Nanobody edits against a Knr4/Smi1-like protein

Target, a Knr4/Smi1-like domain-containing protein from Bacillota: MADFKFINNGENKIYNLSEEEILKAEDRMGIRFPDDLRQLYLEVGYGFIKEPSNNAINRIMGPGTVANVKLREGVFEFDPDLDELDEEDKLIFFEVNEGIYISLDLKLPNNPVFYFDTQIADSLEDFLKKFINDNEYYIDLE

Starting nanobody binder, numbered sequentially: QVQLVETGGGLVQPGGSLRLSCTASGFDISIFNATWYRQAPGKQRELVAVISFTGGSKNYTDSVRGRFTISRDNTKNMVYLQMNSLKPEDTAVYYCNVAFLRSWGQGTQVTVSS

This is the structural model for those sequences.
Amino acid sequence: MADFKFINNGENKIYNLSEEEILKAEDRMGIRFPDDLRQLYLEVGYGFIKEPSNNAINRIMGPGTVANVKLREGVFEFDPDLDELDEEDKLIFFEVNEGIYISLDLKLPNNPVFYFDTQIADSLEDFLKKFINDNEYYIDLE
Amino acid sequence: QVQLVETGGGLVQPGGSLRLSCTASGFDISIFNATWYRQAPGKQRELVAVISFTGGSKNYTDSVRGRFTISRDNTKNMVYLQMNSLKPEDTAVYYCNVAFLRSWGQGTQVTVSS
Repeated sequence: MADFKFINNGENKIYNLSEEEILKAEDRMGIRFPDDLRQLYLEVGYGFIKEPSNNAINRIMGPGTVANVKLREGVFEFDPDLDELDEEDKLIFFEVNEGIYISLDLKLPNNPVFYFDTQIADSLEDFLKKFINDNEYYIDLE
Repeated sequence: QVQLVETGGGLVQPGGSLRLSCTASGFDISIFNATWYRQAPGKQRELVAVISFTGGSKNYTDSVRGRFTISRDNTKNMVYLQMNSLKPEDTAVYYCNVAFLRSWGQGTQVTVSS
């Protein structure tokens, strides 16, 4: 079982959410959230990872925002950066900066984390630990 | 490889029954809502039935309500369409799909004719 309590370190801007918000997003998408992402939402919530002056967003998207992205709704309806992505087998859950999205693989059991077609972490917990340690670790992993 | 394969179609007389199967491979169908569509010659593909990923919610287009039943067996990675009281207007190629899958399988032909 993953442990996400390290995200509540007093420096990140985290918002609580309810199981109802998770279920509503799942219903909108017709997709069950990965277990680790559901656990993150229920244990911690969603919000913004502290960025050390690199002018990044670093957002863990809430369930409704994840659904908006997957469905191309709201502000994501006409997003040219999303038009370039083929993510039918993935779920975008994190925004590093405008147009820079991180996703969970939906088809593999541990839901590895991807930047475009590059796996950058073995799990959601692994990604968040690495990212909080180095917000740019995913760049140039090749 | 992600794939959905439709089977169970055939020729049947009006009032007859058929059971269609949709077999998923390369992914776990249980995380997705599933939908049956159909396309008659010269017509656009239309929605027939939808089933939620748990199987707890089902919905049907009006022309098949009460005659068709969608179901799923997530342990077998399969979705089904039981078609009863078939009419000539049900003649079509039937397709299954899941949310966000952009490609279509070959479908299975259902022909209702005397």

All structures and binding effects here are computed, not measured.

1. Q: How would binding shift if the binder took on I31Y+F100H+L101G? A: It would probably strengthen. In CDR1, Tyr31 keeps isoleucine's backbone hydrogen bond to target Arg32 and its packing, while also reaching target Pro34 and hydrogen-bonding to Asn111. In CDR3, His100 still lies against target Ile31, Lys70 and Leu71 and adds a bond to the Met29 backbone. Position 101 only grazes the target, before and after. The extra polar contacts may help, though no edit is isolated. This variant becomes the incumbent, the best design so far.

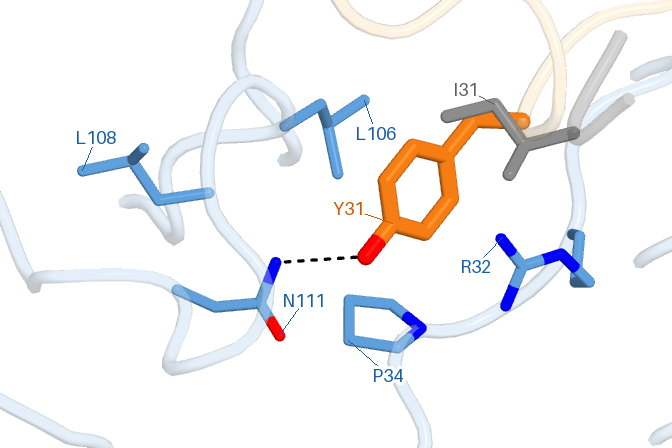
I31Y near target Arg32, Pro34 and Asn111, with the old side chain gray, the new one orange and target residues blue. These views use one predicted model apiece and draw its polar contacts as dashes; some don't hold up in repeat predictions, and the text doesn't count them.

2. Q: Should I worry that H100F+R102K might wreck binding? A: No, it is predicted to enhance it. The restored Phe100 trades histidine's hydrogen bond for packing against target Met29. In CDR3, Arg102 bonds to target Glu88 through its backbone but sits near the like-charged Arg72; Lys102 instead forms a salt bridge with target Asp86, plausibly a better charge match. Binder Tyr31 now hydrogen-bonds to target Asp35 and leaves Pro34. Both edits pass into the new incumbent.

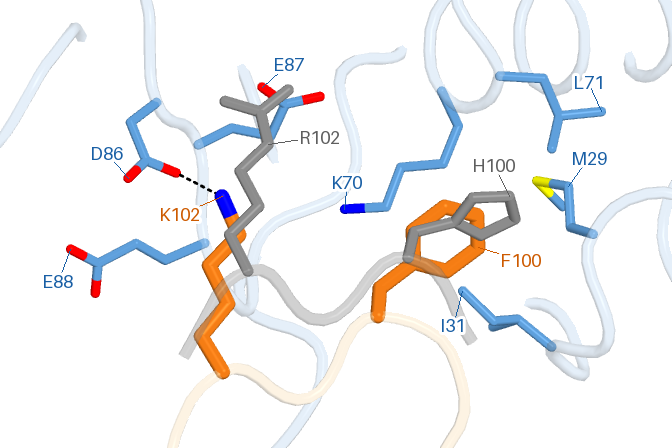
H100F+R102K near target Met29, Ile31, Lys70, Leu71 and Asp86.

3. Q: Can I order F27P+F53M+K102R without losing binding? A: No, predicted binding drops sharply, and the incumbent stays. The edits replace CDR1 Phe27, which rests on target Lys107, CDR2 Phe53, which covers target Glu26, Gly30, Ile31 and Arg32, and the salt-bridging Lys102. No reliable pose emerges, so blaming the lost rings is only an inference.

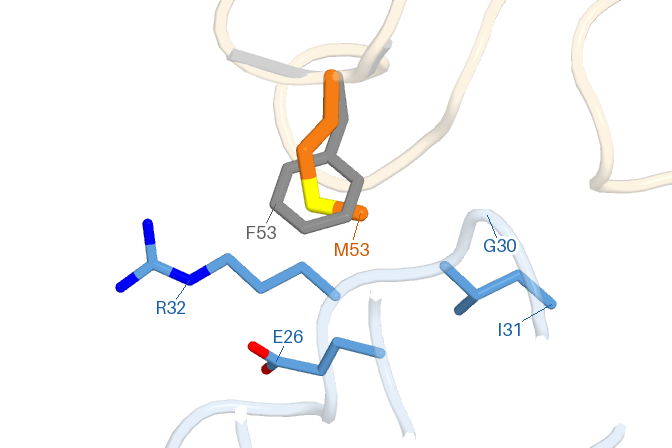
F53M overlaid on the incumbent's pose, near target Glu26, Gly30, Ile31 and Arg32.

4. Q: Is Y31A+F53L+A99G favourable or unfavourable for binding? A: Unfavourable, by prediction. Ala31 keeps the backbone bond to target Arg32 but loses the packing there and the Asp35 bond. Leu53 reaches only target Ile31, and CDR3 position 99 remains marginal. Smaller side chains seem to leave this surface poorly covered, despite new CDR3 backbone bonds to target Asp89 and Lys107. The incumbent stands.

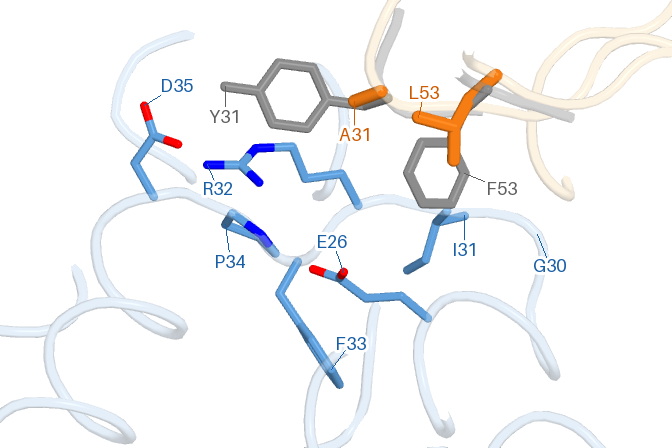
Y31A+F53L near target Glu26, Ile31, Arg32 and Asp35.

5. Q: How would binding respond to Y31Q+N33Q+F53Y? A: It would likely weaken greatly, so the edits are dropped. In the incumbent, CDR1 Asn33 nestles against target Gly30, hydrogen-bonded backbone to backbone. A longer glutamine might crowd that spot, but binder positions 31 and 53 change too, and there is no trustworthy pose to inspect.

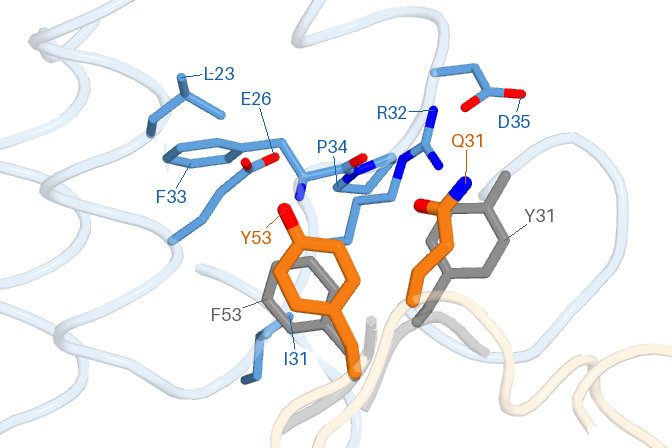
Y31Q+F53Y overlaid on the incumbent's pose, near target Glu26, Arg32 and Asp35.

6. Q: Is there reason to fear that N33L+F100V+K102R harms binding? A: Yes, binding is predicted to be far worse, and the incumbent remains. The binder cannot be placed with confidence. Valine may be too short to span Phe100's patch on target Met29, Ile31, Lys70 and Leu71, and Leu33 loses asparagine's polar group beside target Gly30. Arg102 is compatible with a pose in earlier designs.

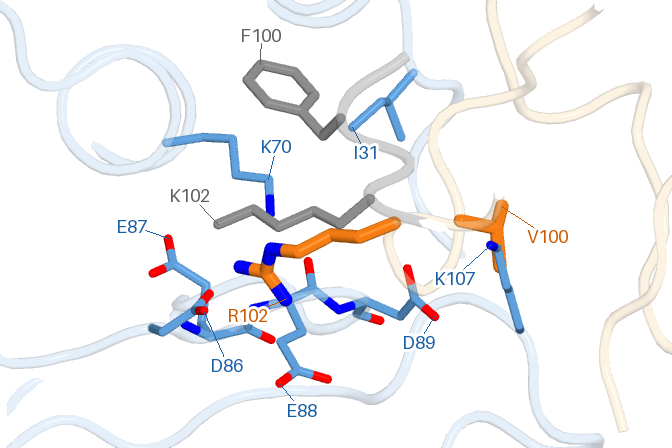
K102R+F100V overlaid on the incumbent's pose, near target Ile31, Lys70 and Asp86.

7. Q: Can I order N33D+F53Y and expect to keep binding? A: No, binding likely falls steeply, and neither edit is kept. Asp33 brings a negative charge beside target Gly30, and Tyr53 adds a hydroxyl to the ring lying on target Glu26. Either might suit that region poorly, but without a dependable pose the cause is unresolved.

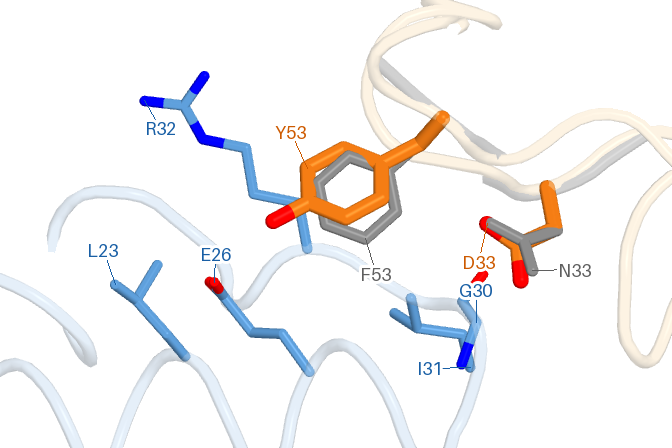
F53Y+N33D overlaid on the incumbent's pose, near target Glu26, Gly30 and Arg32.

8. Q: State whether Y31P+F100Y is favourable or unfavourable for binding. A: Strongly unfavourable in the prediction, with no settled pose. Proline lacks a backbone NH and restricts the loop, which could disturb position 31's pairing with target Arg32. The effect of Tyr100's added hydroxyl at a largely nonpolar patch cannot be separated out. The incumbent holds.

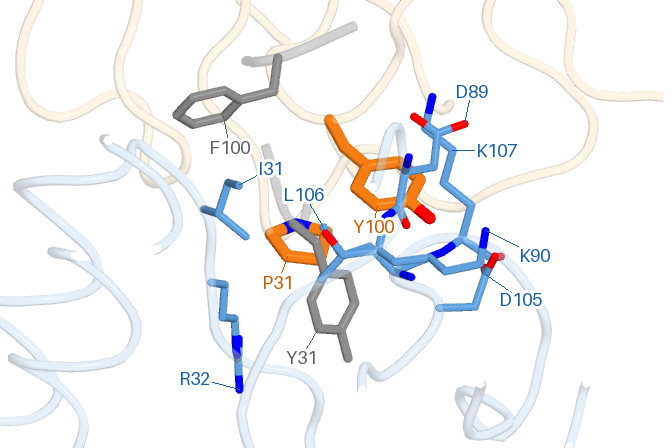
Y31P+F100Y overlaid on the incumbent's pose, near target Ile31, Arg32 and Lys107.

9. Q: What would F27N+F32V do to binding? A: It would probably weaken it a great deal. Asn27 swaps packing on target Lys107 for a hydrogen bond. CDR1 Phe32 lies against target Ile31, Leu106 and Lys107, whereas Val32 only brushes Gly30 and Ile31. Binder Val2 also leaves Lys107, and Tyr31 loses its bond to target Asp35. One new hydrogen bond apparently cannot replace this packing, and the variant is discarded.

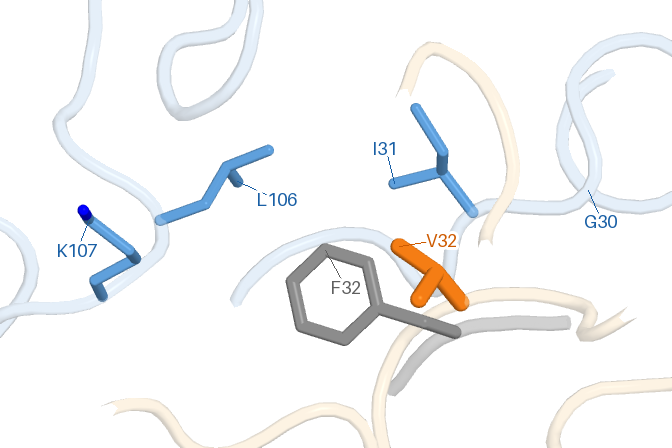
F32V near target Gly30, Ile31, Leu106 and Lys107.

10. Q: I'm worried about N33R+F100S. Should I be? A: Yes, modelled binding is much poorer, leaving the incumbent in place. Arg33 puts a long, charged side chain beside target Gly30, while Ser100 removes the ring from the patch around target Ile31 and Leu71. Crowding and lost packing are both plausible, but the pose is too uncertain to tell.

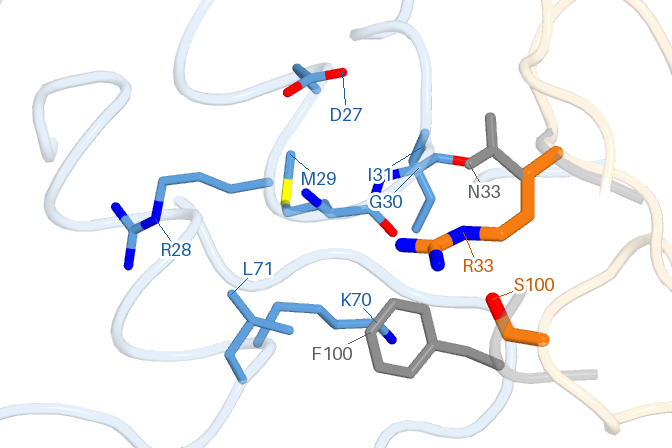
N33R+F100S overlaid on the incumbent's pose, near target Gly30, Ile31 and Leu71.

11. Q: Is F27V+Y31D+F53K safe to order? A: No, a large loss of binding is expected, and the edits go no further. The binder gives up rings that rest on target Lys107 and Arg32. Asp31 might be repelled by target Asp35, and Lys53 by Arg32, although no convincing pose is available to confirm either.

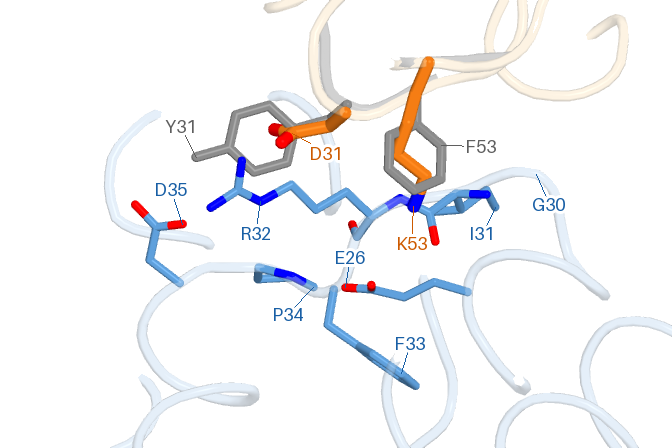
Y31D+F53K overlaid on the incumbent's pose, near target Glu26, Arg32 and Asp35.

12. Q: Does Y31M+S57R count as favourable or unfavourable? A: Unfavourable for predicted binding. Met31 keeps the backbone bond and packs against target Arg32 and Pro34, but loses the Asp35 bond. In CDR2, Ser57 has no lasting contact, while Arg57 forms a salt bridge with target Asp27. Binder Phe100 slips off target Met29. The new bridge seemingly fails to repay these losses, so the incumbent stays.

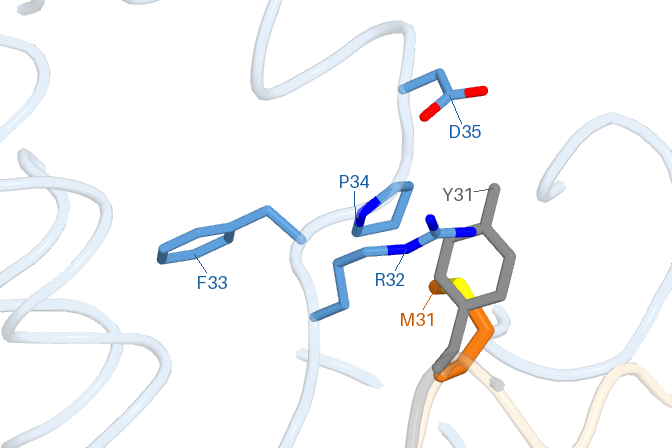
Y31M near target Arg32, Pro34 and Asp35.

13. Q: How would binding shift with Y31N+N33T+F53L? A: It would likely weaken sharply. Both backbone pairings survive, and Thr33 even adds a bond to target Gly30. However, Asn31 misses target Asp35, and Leu53 loses target Glu26 and Arg32. This suggests that backbone pairing needs side-chain support, though the contacts do not fully explain so large a drop. Nothing carries forward.

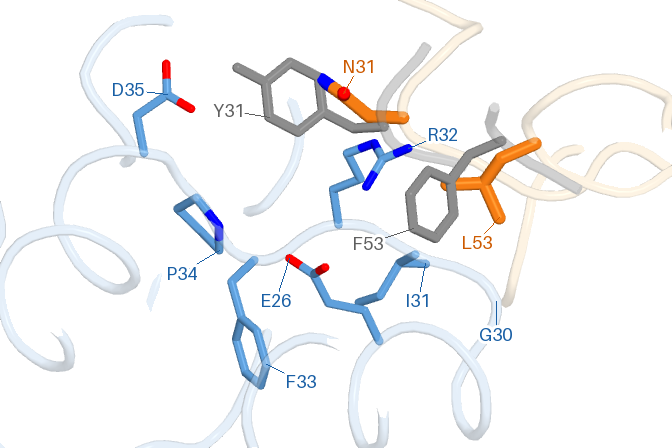
Y31N+F53L near target Glu26, Gly30, Arg32 and Asp35.

14. Q: Should I be concerned that F53Y+V98D could spoil binding? A: Yes, binding is predicted to worsen. In CDR3, Val98 scarcely meets target Lys107, whereas Asp98 forms a salt bridge with it. But Tyr53 loses target Glu26 and Gly30, and binder Phe100 moves from target Met29 and Leu71 toward Asp89, Lys90 and Leu106. Displacing the rings may cost more than the bridge gains. The incumbent is retained.

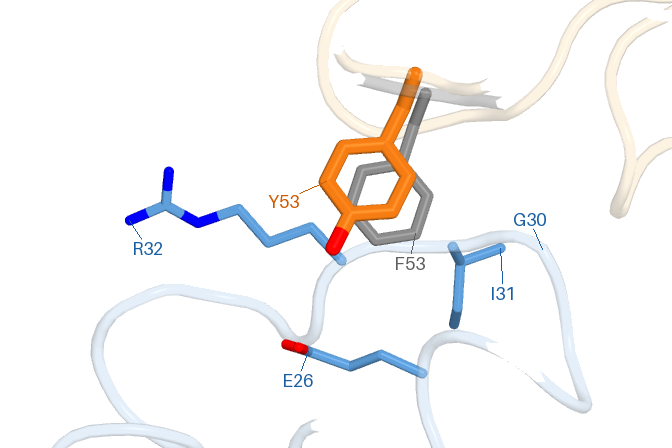
F53Y near target Glu26, Gly30, Ile31 and Arg32.

15. Q: Can I order Y31K+N33G+K58A without sacrificing binding? A: No, computed binding falls heavily, and no credible pose is found. Lys31 would set a positive charge beside target Arg32, and Gly33 may loosen the backbone that pairs with target Gly30. CDR2 Lys58 has no consistent target contact, making it a less likely cause. The variant is set aside.

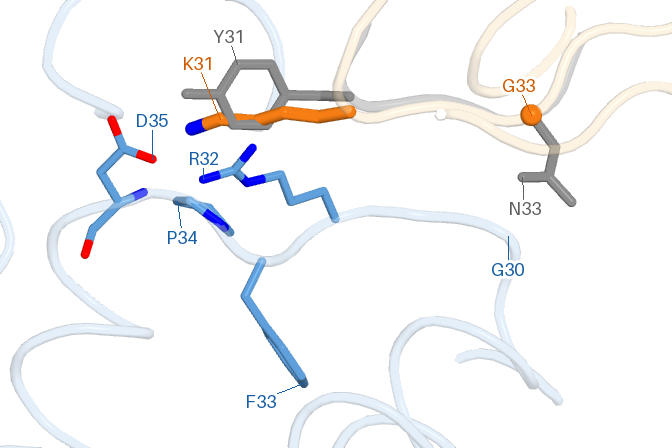
Y31K+N33G overlaid on the incumbent's pose, near target Gly30, Arg32 and Asp35.

16. Q: State whether F32L+F100A favours binding. A: It is predicted to be very unfavourable. Binder Phe32 and Phe100 both press on target Ile31, and shrinking them together probably uncovers that hydrophobic patch, though the variant yields no firm pose. The incumbent is unchanged.

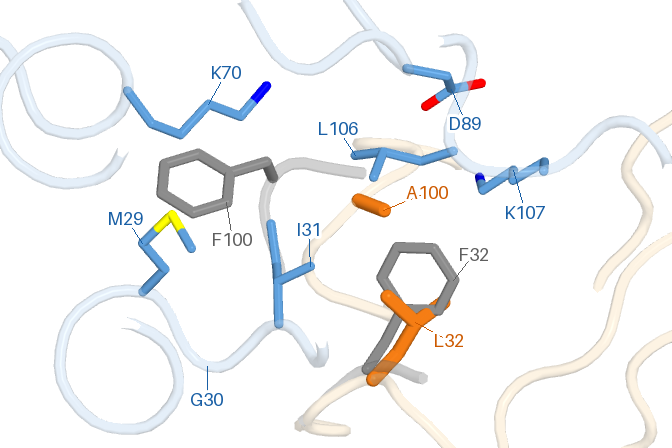
F100A+F32L overlaid on the incumbent's pose, near target Met29, Ile31 and Leu106.

The best design overall is variant 2, which carries I31Y+L101G+R102K relative to the start. Its predicted binding is far better than the starting design's, with moderate confidence in the interface.

Final binder: QVQLVETGGGLVQPGGSLRLSCTASGFDISYFNATWYRQAPGKQRELVAVISFTGGSKNYTDSVRGRFTISRDNTKNMVYLQMNSLKPEDTAVYYCNVAFGKSWGQGTQVTVSS

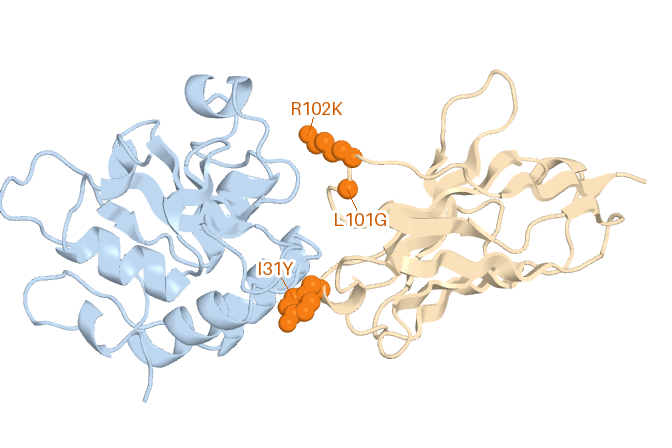
The final complex, with the target pale blue, the binder pale orange and side chains differing from the start as orange spheres.

The predictions favour a binder whose CDR1 backbone at positions 31 and 33 pairs with the target loop at Arg32 and Gly30, with phenylalanines gathered around target Ile31. Binder Phe32 extends this packing to target Leu106 and Lys107, Phe53 to Glu26 and Arg32, and Phe100 to Met29, Lys70 and Leu71. Binder Val2 and Phe27 also lean on target Lys107.

For polar contacts, they favour binder Tyr31, which packs on target Arg32 while reaching Asp35, a compact, neutral Asn33, and Lys102 opposite target Asp86. They disfavour shrinking the aromatic side chains, putting proline or charge at binder position 31, and trading packing for new salt bridges. Because every variant combines edits, these preferences for individual positions remain inferences.